Designing a nanobody against a cupin barrel protein

Our target is a cupin 2 conserved barrel domain-containing protein from Actinomycetota: METKDLRDLVRFAEEGPRHGTVFESAHLWSEVVCLDRAQELGPIADPDSDGLCLLLAGQVAVQVGRGRRRLGQWGTVLVPAGSELTIRNASIEPAVILLVAAPPPTPRPISE

Here is the starting nanobody, numbered sequentially along its chain: EVQLVESGGGLVQPGGSLTLSCAASGFTFSVSSMAWYRQAPGKKRELVAGINGAGTTSYMDSVKGRFTISRDNAKNSVYLQMNSLRAEDTAVYYCARVVRGFGGIELYIHWGQGTLVTVSS

The two are predicted to dock like this:
Amino acid sequence: METKDLRDLVRFAEEGPRHGTVFESAHLWSEVVCLDRAQELGPIADPDSDGLCLLLAGQVAVQVGRGRRRLGQWGTVLVPAGSELTIRNASIEPAVILLVAAPPPTPRPISE
Amino acid sequence: EVQLVESGGGLVQPGGSLTLSCAASGFTFSVSSMAWYRQAPGKKRELVAGINGAGTTSYMDSVKGRFTISRDNAKNSVYLQMNSLRAEDTAVYYCARVVRGFGGIELYIHWGQGTLVTVSS
């Protein structure tokens, strides 16, 4: 049995978002993303995986494809495969987000 | 301390084959994403092939069908089989441990020292 306390993964940095991997298996991948004030994640799309975004602390503005909404604690959003996700912390309070993807993301070459 | 030690580089004729190997230590290999990157003189370092902890692979377009990335979790090793080599494959090849975020973005990379592959006509 594998367990983690997600609070042990909560870290912030001035240079940008901090990421902490929670679990990865054959079918599921997860990480904690920490956004200090004015930080953002994305835009980013996973072409093959559905994602779940759950706000654990703070407030953020999310965009999934063309849809936009503010999320507070316990707010969740589905990120369908191929849809772009952007998460922005426009608040002065830190934000902590759980991201889950199924299937797990694969390293991908940069398109150019 | 993360250590990545590549071997298997060398001089080869066009159409030839090479197998690159990378021995890893200092981290939990079986769940880590691993990759091979390469850098030709005067060019940016580029991702050639990746493999996640579950064994799922990806490749740059120009090497699909010619290169195969694989891993052996019992030996903490990752391999790159390179077939049908071309002059454009000449580069220093780097083994890498890649910490990936959502969508497969590169967050942090531990690099090996590199091994030179030269394909000359």
């Amino acid at each position: 049995m594998e367990t983690k306390d997600l609070r042990d993964l909560v870290r912030f940095a001035e240079e940008g978002p901090r990421h902490g991997t929670v679990f990865e298996s054959a079918h599921l991948w997860s990480e904690v993303v920490c956004l200090d004030r004015a930080q953002e994640l994305g835009p980013i799309a996973d072409p093959d995986s559905d994602g779940l975004c759950l706000l654990l602390a703070g407030q953020v503005a999310v965009q999934v494809g063309r849809g936009r909404r503010r999320l507070g604690q316990w707010g969740t959003v589905l990120v369908p495969a191929g849809s772009e996700l952007t998460i922005r912390n426009a608040s002065i309070e830190p934000a902590v987000i759980l991201l889950v993807a199924a299937p797990p993301p694969t390293p991908r070459p940069i398109s150019e | 301390e993360v250590q990545l030690v590549e071997s298997g580089g060398g001089l080869v004729q066009p159409g030839g084959s090479l197998t690159l190997s990378c021995a890893a230590s200092g981290f939990t290999f079986s769940v880590s994403s691993m990759a091979w990157y390469r850098q030709a003189p005067g060019k940016k370092r580029e991702l050639v092939a990746g493999i996640n902890g579950a064994g799922t692979t990806s490749y740059m377009d120009s090497v699909k069908g010619r290169f195969t990335i694989s891993r052996d979790n019992a030996k903490n090793s990752v391999y790159l089989q390179m077939n049908s080599l071309r002059a454009e494959d000449t580069a220093v090849y780097y083994c890498a441990r890649v910490v990936r975020g959502f969508g497969g973005i590169e967050l942090y990379i531990h690099w090996g020292q590199g091994t030179l592959v030269t394909v000359s006509s």

Every structure and binding effect here is computed rather than measured, so experiments might tell a different story.

1. We begin with p.Arg100Pro + p.Ile105Met, and computed binding goes up sharply. In the binder's CDR3, Arg100 rested on target Pro107, whereas Pro100 makes a backbone hydrogen bond to target Trp29. Ile105 lay against target Ile44, while Met105 only grazes target His19 and Leu41. Binder Asn52 also gains a hydrogen bond to target Thr106. Proline may hold the loop in a useful shape, but we cannot divide the credit. This mutant becomes the running best.

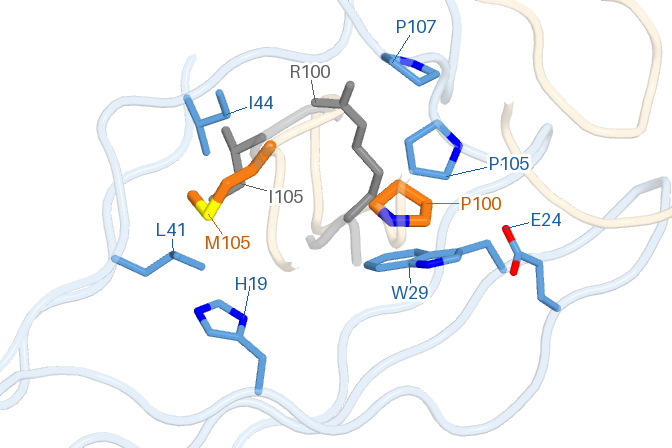
The p.Arg100Pro + p.Ile105Met swaps, with old side chains gray, new ones orange, and target residues including Trp29, Ile44 and Pro107 blue. The close-ups each come from a single predicted structure, whose polar contacts are dashed; some don't hold up in repeat predictions, and the text doesn't count them.

2. With p.Ser33Lys + p.Tyr59Trp + p.Gly103Glu, predicted affinity decreases steeply. Binder Ser33 sat against target Pro107, Tyr59 brushed target Pro109, and Gly103 skimmed the target loops around Asp46 and Thr106. Every swap adds bulk, so crowding is plausible, but there is no reliable pose to inspect.

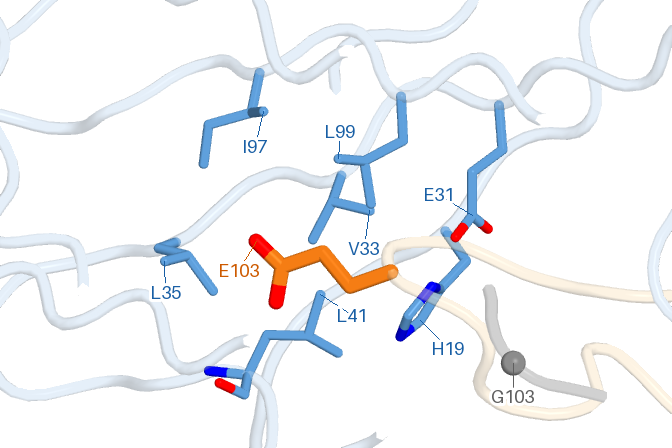
The p.Gly103Glu swap, with the mutant laid onto the earlier pose and target His19, Glu31 and Leu41 shown.

3. The CDR2 swap p.Ala54Tyr leaves computed binding about level. Alanine hardly reached target Ala26, while tyrosine lies against target Ala26, His27 and Pro103. The added contact brings no clear benefit, so we keep alanine.

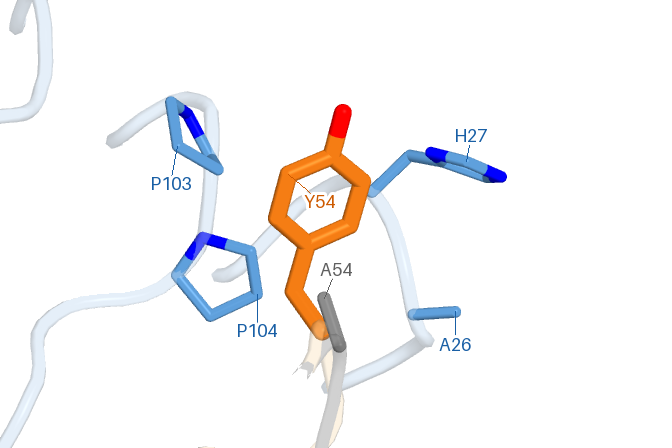
The p.Ala54Tyr swap beside target Ala26, His27 and Pro103.

4. Next, p.Gly101Glu + p.Phe102Trp scores far below the running best. Binder Phe102 occupied a hydrophobic pocket of target Trp29, Ile44, Val79, Leu85 and Leu99, its backbone hydrogen-bonded to target Glu31. Binder Gly101 lay near that same acid, which might repel a glutamate. The mutant cannot be placed with confidence, and either swap could be responsible.

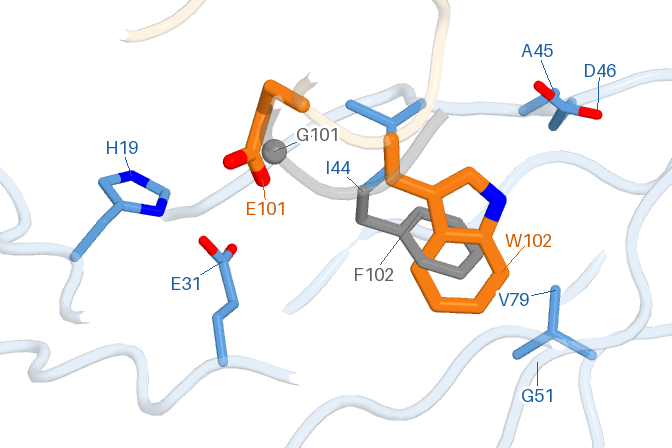
The p.Gly101Glu + p.Phe102Trp swaps with target Glu31, Ile44 and Val79.

5. For p.Asn52Asp + p.Phe102Trp, the modelled interaction gets much weaker. Asn52, in the binder's CDR2, hydrogen-bonded to target Thr106 and the backbone of target Pro104. Aspartate lacks the amide donor, which could matter here. However, the pose is uncertain, and the pocket residue has changed too.

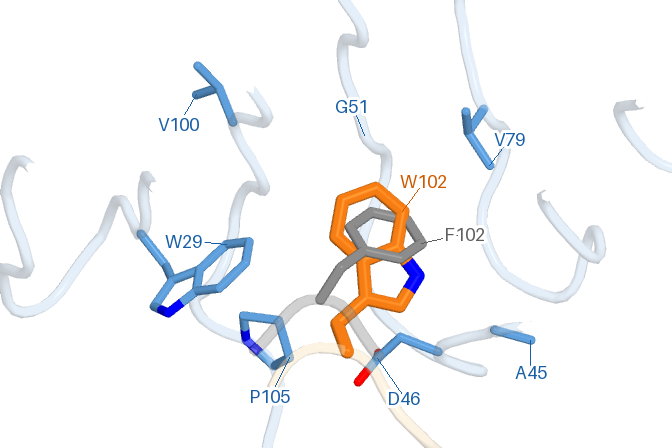
The p.Phe102Trp swap with target Trp29, Gly51 and Val79.

6. Now take p.Asn52Glu + p.Thr57Ile + p.Gly104Pro: computed binding goes down a long way. The binder again loses its Asn52 amide. Its Thr57 lightly touched target Thr106, and its Gly104 ran beside target residues 105 to 108, where proline might restrict the backbone. Without a dependable pose, the cause stays open.

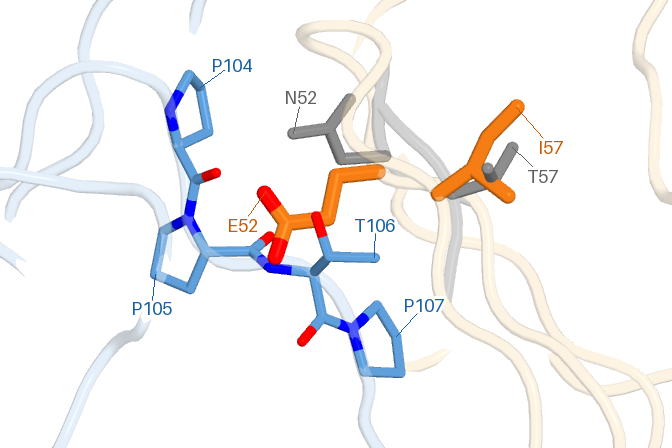
The p.Asn52Glu + p.Thr57Ile swaps, laid onto the earlier pose, with target Pro104 through Pro107.

7. On its own, p.Gly101Val decreases predicted affinity greatly. The binder's glycine lay close to target Trp29, Glu31 and Pro105, and with valine no convincing pose emerges. This position probably has little room for a side chain, or needs glycine's backbone freedom. Either reading also fits the glutamate in mutant 4.

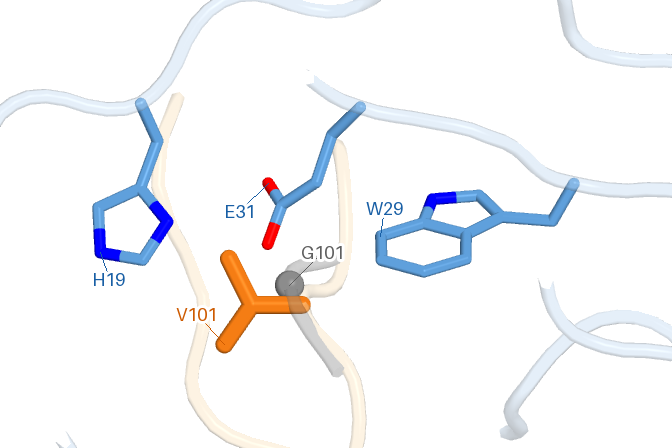
The p.Gly101Val swap with target His19, Trp29 and Glu31.

8. The mutant p.Ile51Met + p.Val99Asn + p.Phe102Lys scores below the running best. Binder Met51 stays peripheral, and Asn99 gains a hydrogen bond to target Glu31. But Lys102 rests on target His19, giving up phenylalanine's pocket contacts, and binder Pro100 loses its bond to target Trp29. A charged side chain likely suits that oily pocket poorly, though the swap is not isolated.

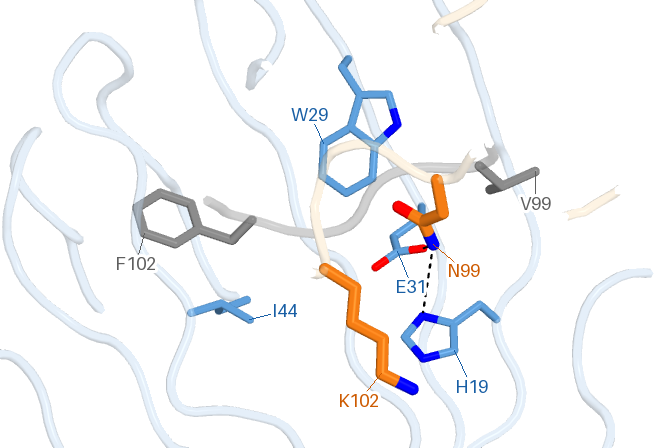
The p.Val99Asn + p.Phe102Lys swaps, with the old binder laid onto the new pose, near target His19, Trp29 and Glu31.

9. With p.Ser58Gln in CDR2, the modelled interaction gets weaker. Serine hydrogen-bonded to the backbone of target Pro107. Glutamine bonds to target Asp48 instead, keeping contact with target Arg108 and adding Thr106. Perhaps the new bond does not repay the cost of ordering a longer, flexible side chain.

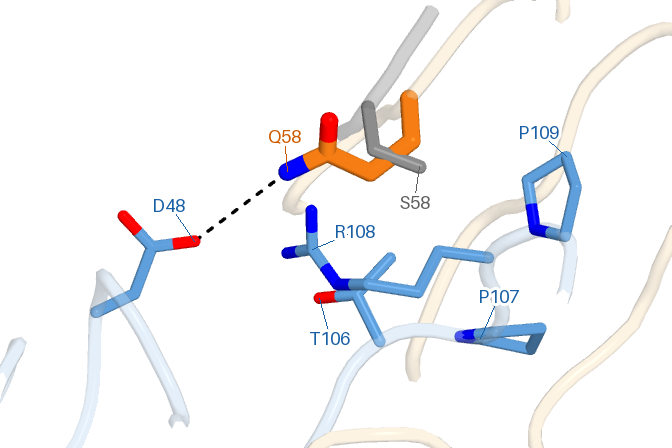
The p.Ser58Gln swap with target Asp48, Pro107 and Arg108.

10. For p.Ser58Trp + p.Glu106Val + p.Tyr108Glu, predicted affinity increases. Binder Trp58 gives up serine's hydrogen bond and lies against target Arg108 and Pro109, both good partners for an aromatic face. Binder Gly104 gains a backbone-to-backbone hydrogen bond with target Arg108. Binder Val106 only skims the target and Glu108 makes no lasting contact, though either could contribute indirectly. We carry all three swaps forward.

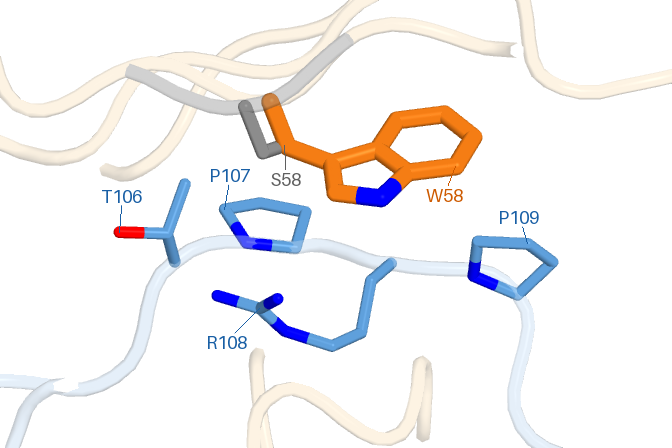
The p.Ser58Trp swap with target Thr106 through Pro109.

11. Adding p.Ser33Lys + p.Met105Gln sends computed binding far down. In CDR1, Lys33 keeps contact with target Pro107 and adds a salt bridge to target Glu24 and a hydrogen bond to the target's Pro105 backbone. Yet binder Asn52 loses its bonds to target Pro104 and Thr106. Also, binder Met105 had settled against target Ile44, Ile110 and Glu112, whereas glutamine merely brushes Ile44. Either loss might outweigh the gains.

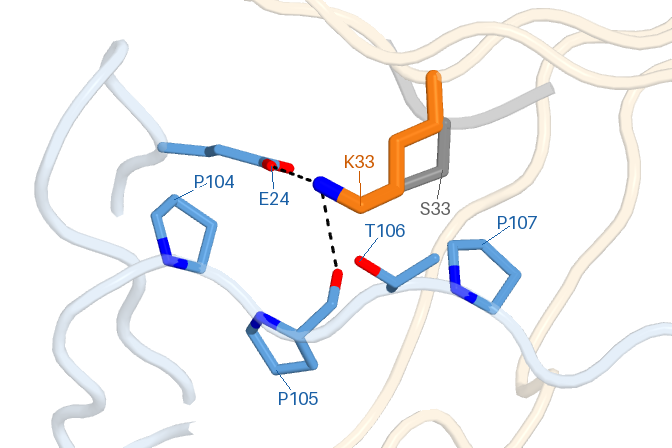
The p.Ser33Lys swap with target Glu24, Pro105 and Pro107.

12. The single swap p.Trp58Asp scores below the running best. Aspartate forms a salt bridge with target Arg108 but surrenders the ring's packing against that arginine and target Pro109. Broad surface contact seems to be worth more here than a matching charge.

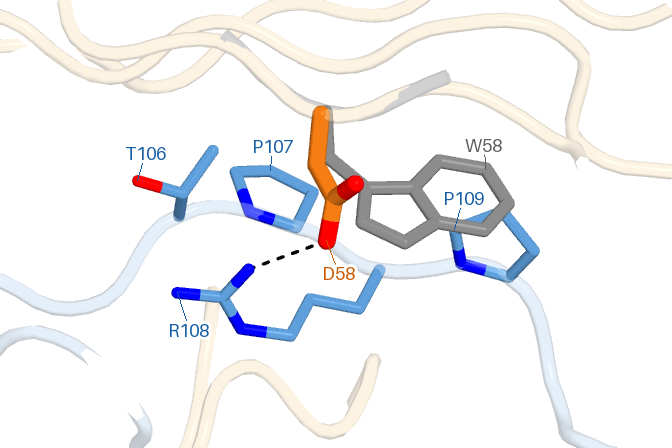
The p.Trp58Asp swap beside target Arg108 and Pro109.

13. With p.Phe102Trp alone, the modelled interaction gets stronger. Tryptophan keeps phenylalanine's pocket contacts and backbone bond to target Glu31, and also reaches target Gly51 and Ala101. It adds a hydrogen bond to the backbone of target Ile44, as its ring NH allows. This is our new running best. It suggests that mutants 4 and 5 suffered from their other swaps, although they were built on an earlier design.

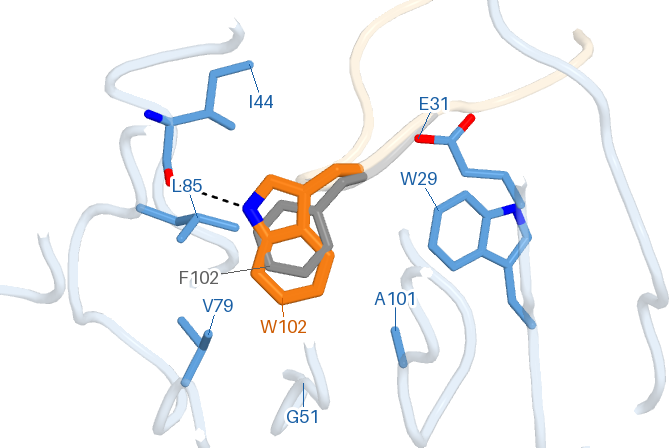
The p.Phe102Trp swap among target Trp29, Glu31, Ile44, Gly51 and Ala101.

14. Next comes p.Ser33Leu, and predicted affinity decreases sharply. Leucine keeps serine's contact with target Pro107 and adds target Thr106. However, binder Val98 comes off Pro107, and binder Asn52 loses its hydrogen bonds, just as in the Lys33 mutant. A larger residue at 33 appears to disturb the way Asn52 meets the target loop.

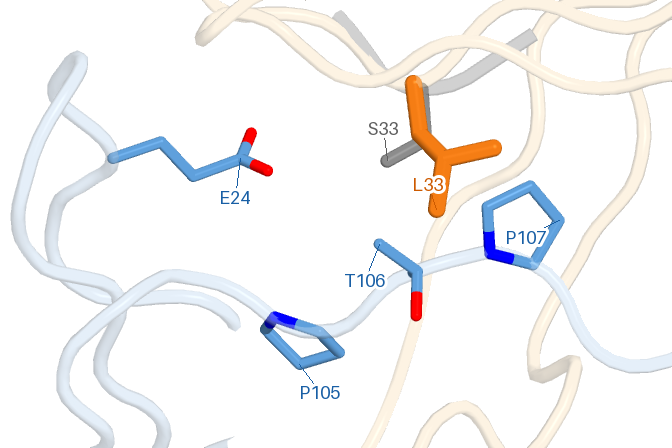
The p.Ser33Leu swap with target Glu24, Thr106 and Pro107.

15. In CDR3, p.Leu107Lys makes the modelled interaction far weaker. Lysine leans on target His19 as leucine did, and binder Gly103 gains a backbone bond to target Asp46. Binder Trp102, though, loses its backbone bond to target Glu31. One possibility is that the new positive charge perturbs that glutamate.

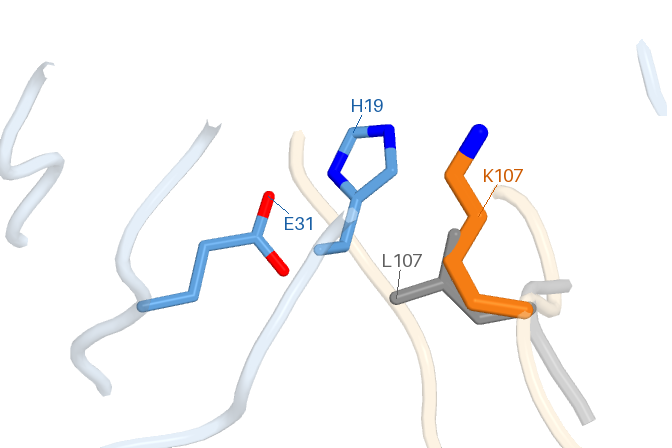
The p.Leu107Lys swap with target His19 and Glu31.

16. The mutant p.Thr57Tyr + p.Val99Ser + p.Trp102Ile scores far below the running best. Binder position 57 still only grazes target Thr106, and 99 loses its faint contact with target Thr21. Ile102 retains part of the pocket but misses target Gly51, Val79 and Leu85, along with the hydrogen bonds to target Glu31 and Ile44. An underfilled pocket is a likely explanation, though the other swaps may contribute.

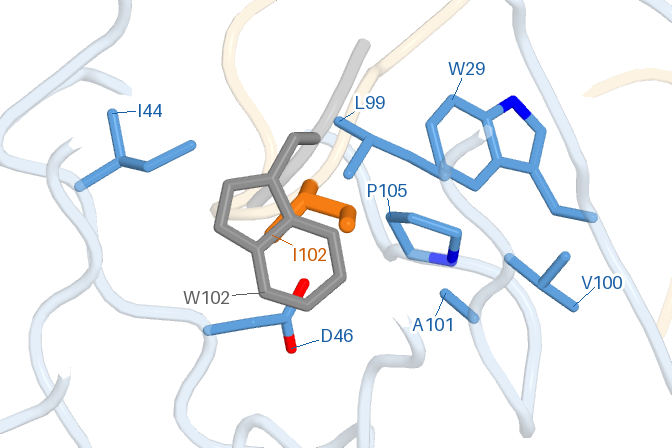
The p.Trp102Ile swap with target Trp29, Ile44, Leu99 and Ala101.

17. With p.Pro100Tyr + p.Met105Leu, computed binding goes down steeply. Binder Tyr100 lies against target Trp29 and Pro105 and hydrogen-bonds to target Glu24 and the Pro105 backbone, but proline's backbone bond to Trp29 is gone. Binder Leu105 keeps only target Ile44. Binder Asn52, Trp58 and Trp102 each lose an interaction too, suggesting that the local gains come at the expense of the wider fit.

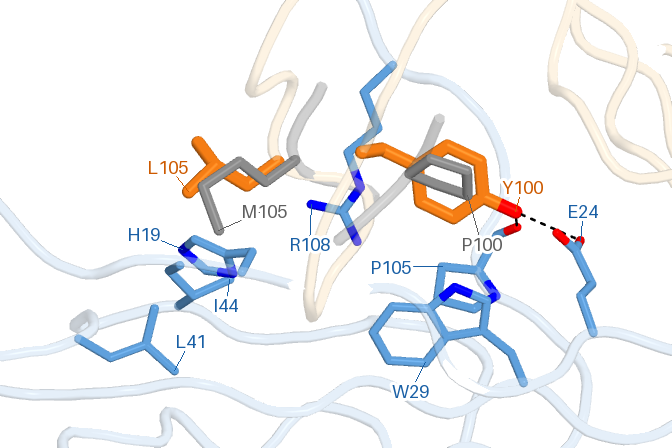
The p.Pro100Tyr + p.Met105Leu swaps with target Glu24, Trp29, Ile44 and Pro105.

18. After p.Ile51Asn, predicted affinity is essentially unchanged. Either side chain only skirts the target loop near Pro107, which may explain the tolerance. Binder Asn52 gains a bond to the target's Pro105 backbone and binder Thr56 settles on target Thr106, without evident benefit. We keep isoleucine.

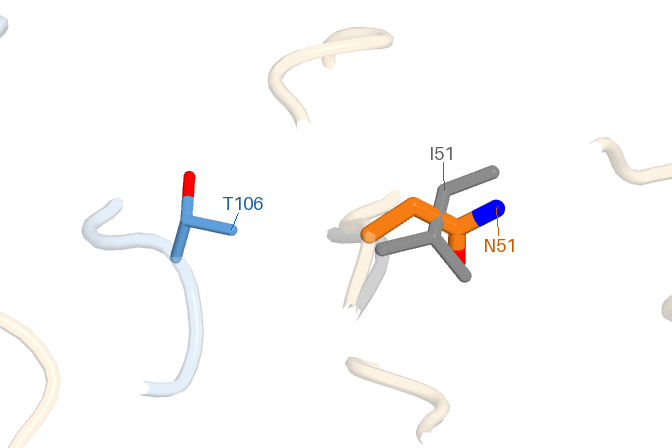
The p.Ile51Asn swap with target Thr106.

19. With p.Thr56Ser in CDR2, computed binding goes up. Threonine lightly touched target Asp48 and Thr106, while serine, a methyl group smaller, brushes only Thr106. Binder Trp102 also loses its packing against target Ala101. These contacts do not explain the gain, but the swap is kept.

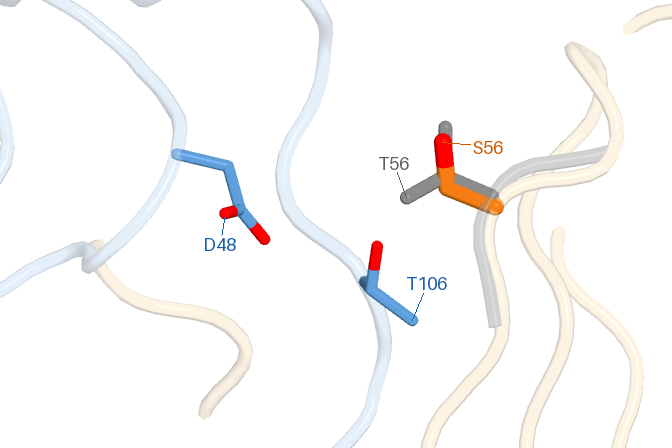
The p.Thr56Ser swap with target Asp48 and Thr106.

That last mutant is the best overall, with a confidently modelled interface and predicted affinity far above the starting nanobody's. It carries p.Thr56Ser + p.Ser58Trp + p.Arg100Pro + p.Phe102Trp + p.Ile105Met + p.Glu106Val + p.Tyr108Glu.

Here is its sequence: EVQLVESGGGLVQPGGSLTLSCAASGFTFSVSSMAWYRQAPGKKRELVAGINGAGSTWYMDSVKGRFTISRDNAKNSVYLQMNSLRAEDTAVYYCARVVPGWGGMVLEIHWGQGTLVTVSS

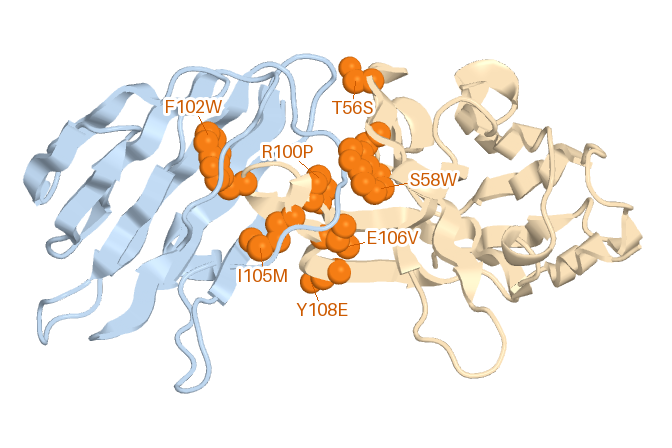
The whole final complex, with the target pale blue, the binder pale orange, and side chains that differ from the start as orange spheres.

So what does this target want from a binder? First, the predictions favor a large aromatic at binder position 102, with tryptophan the best of those tried. It fills the pocket around target Trp29, Ile44, Val79, Leu85 and Leu99 while hydrogen-bonding to target Glu31 and Ile44. Around it, the favored CDR3 keeps glycine at 101 and leucine at 107, the latter against target His19. Binder Pro100 and Met105 are favored as a pair, with proline bonding to target Trp29 and methionine lying on target Ile44, Ile110 and Glu112.

Second, the predictions favor a close fit along the target's proline-rich loop, from Pro104 to Pro109. On the binder, that means a small serine at 33, a hydrogen-bonding asparagine at 52 and a broad aromatic at 58, with the backbones of Gly103 and Gly104 bonding to target Arg108. They also prefer serine to threonine at 56, for reasons that remain unclear.

They disfavor bulk at binder positions 33 and 101, lysine at 107, glutamine or aspartate at 58, and the mutants lacking an aromatic at 102. In these models, a new salt bridge or hydrogen bond seldom pays when it costs the contacts that already hold the pocket and the loop.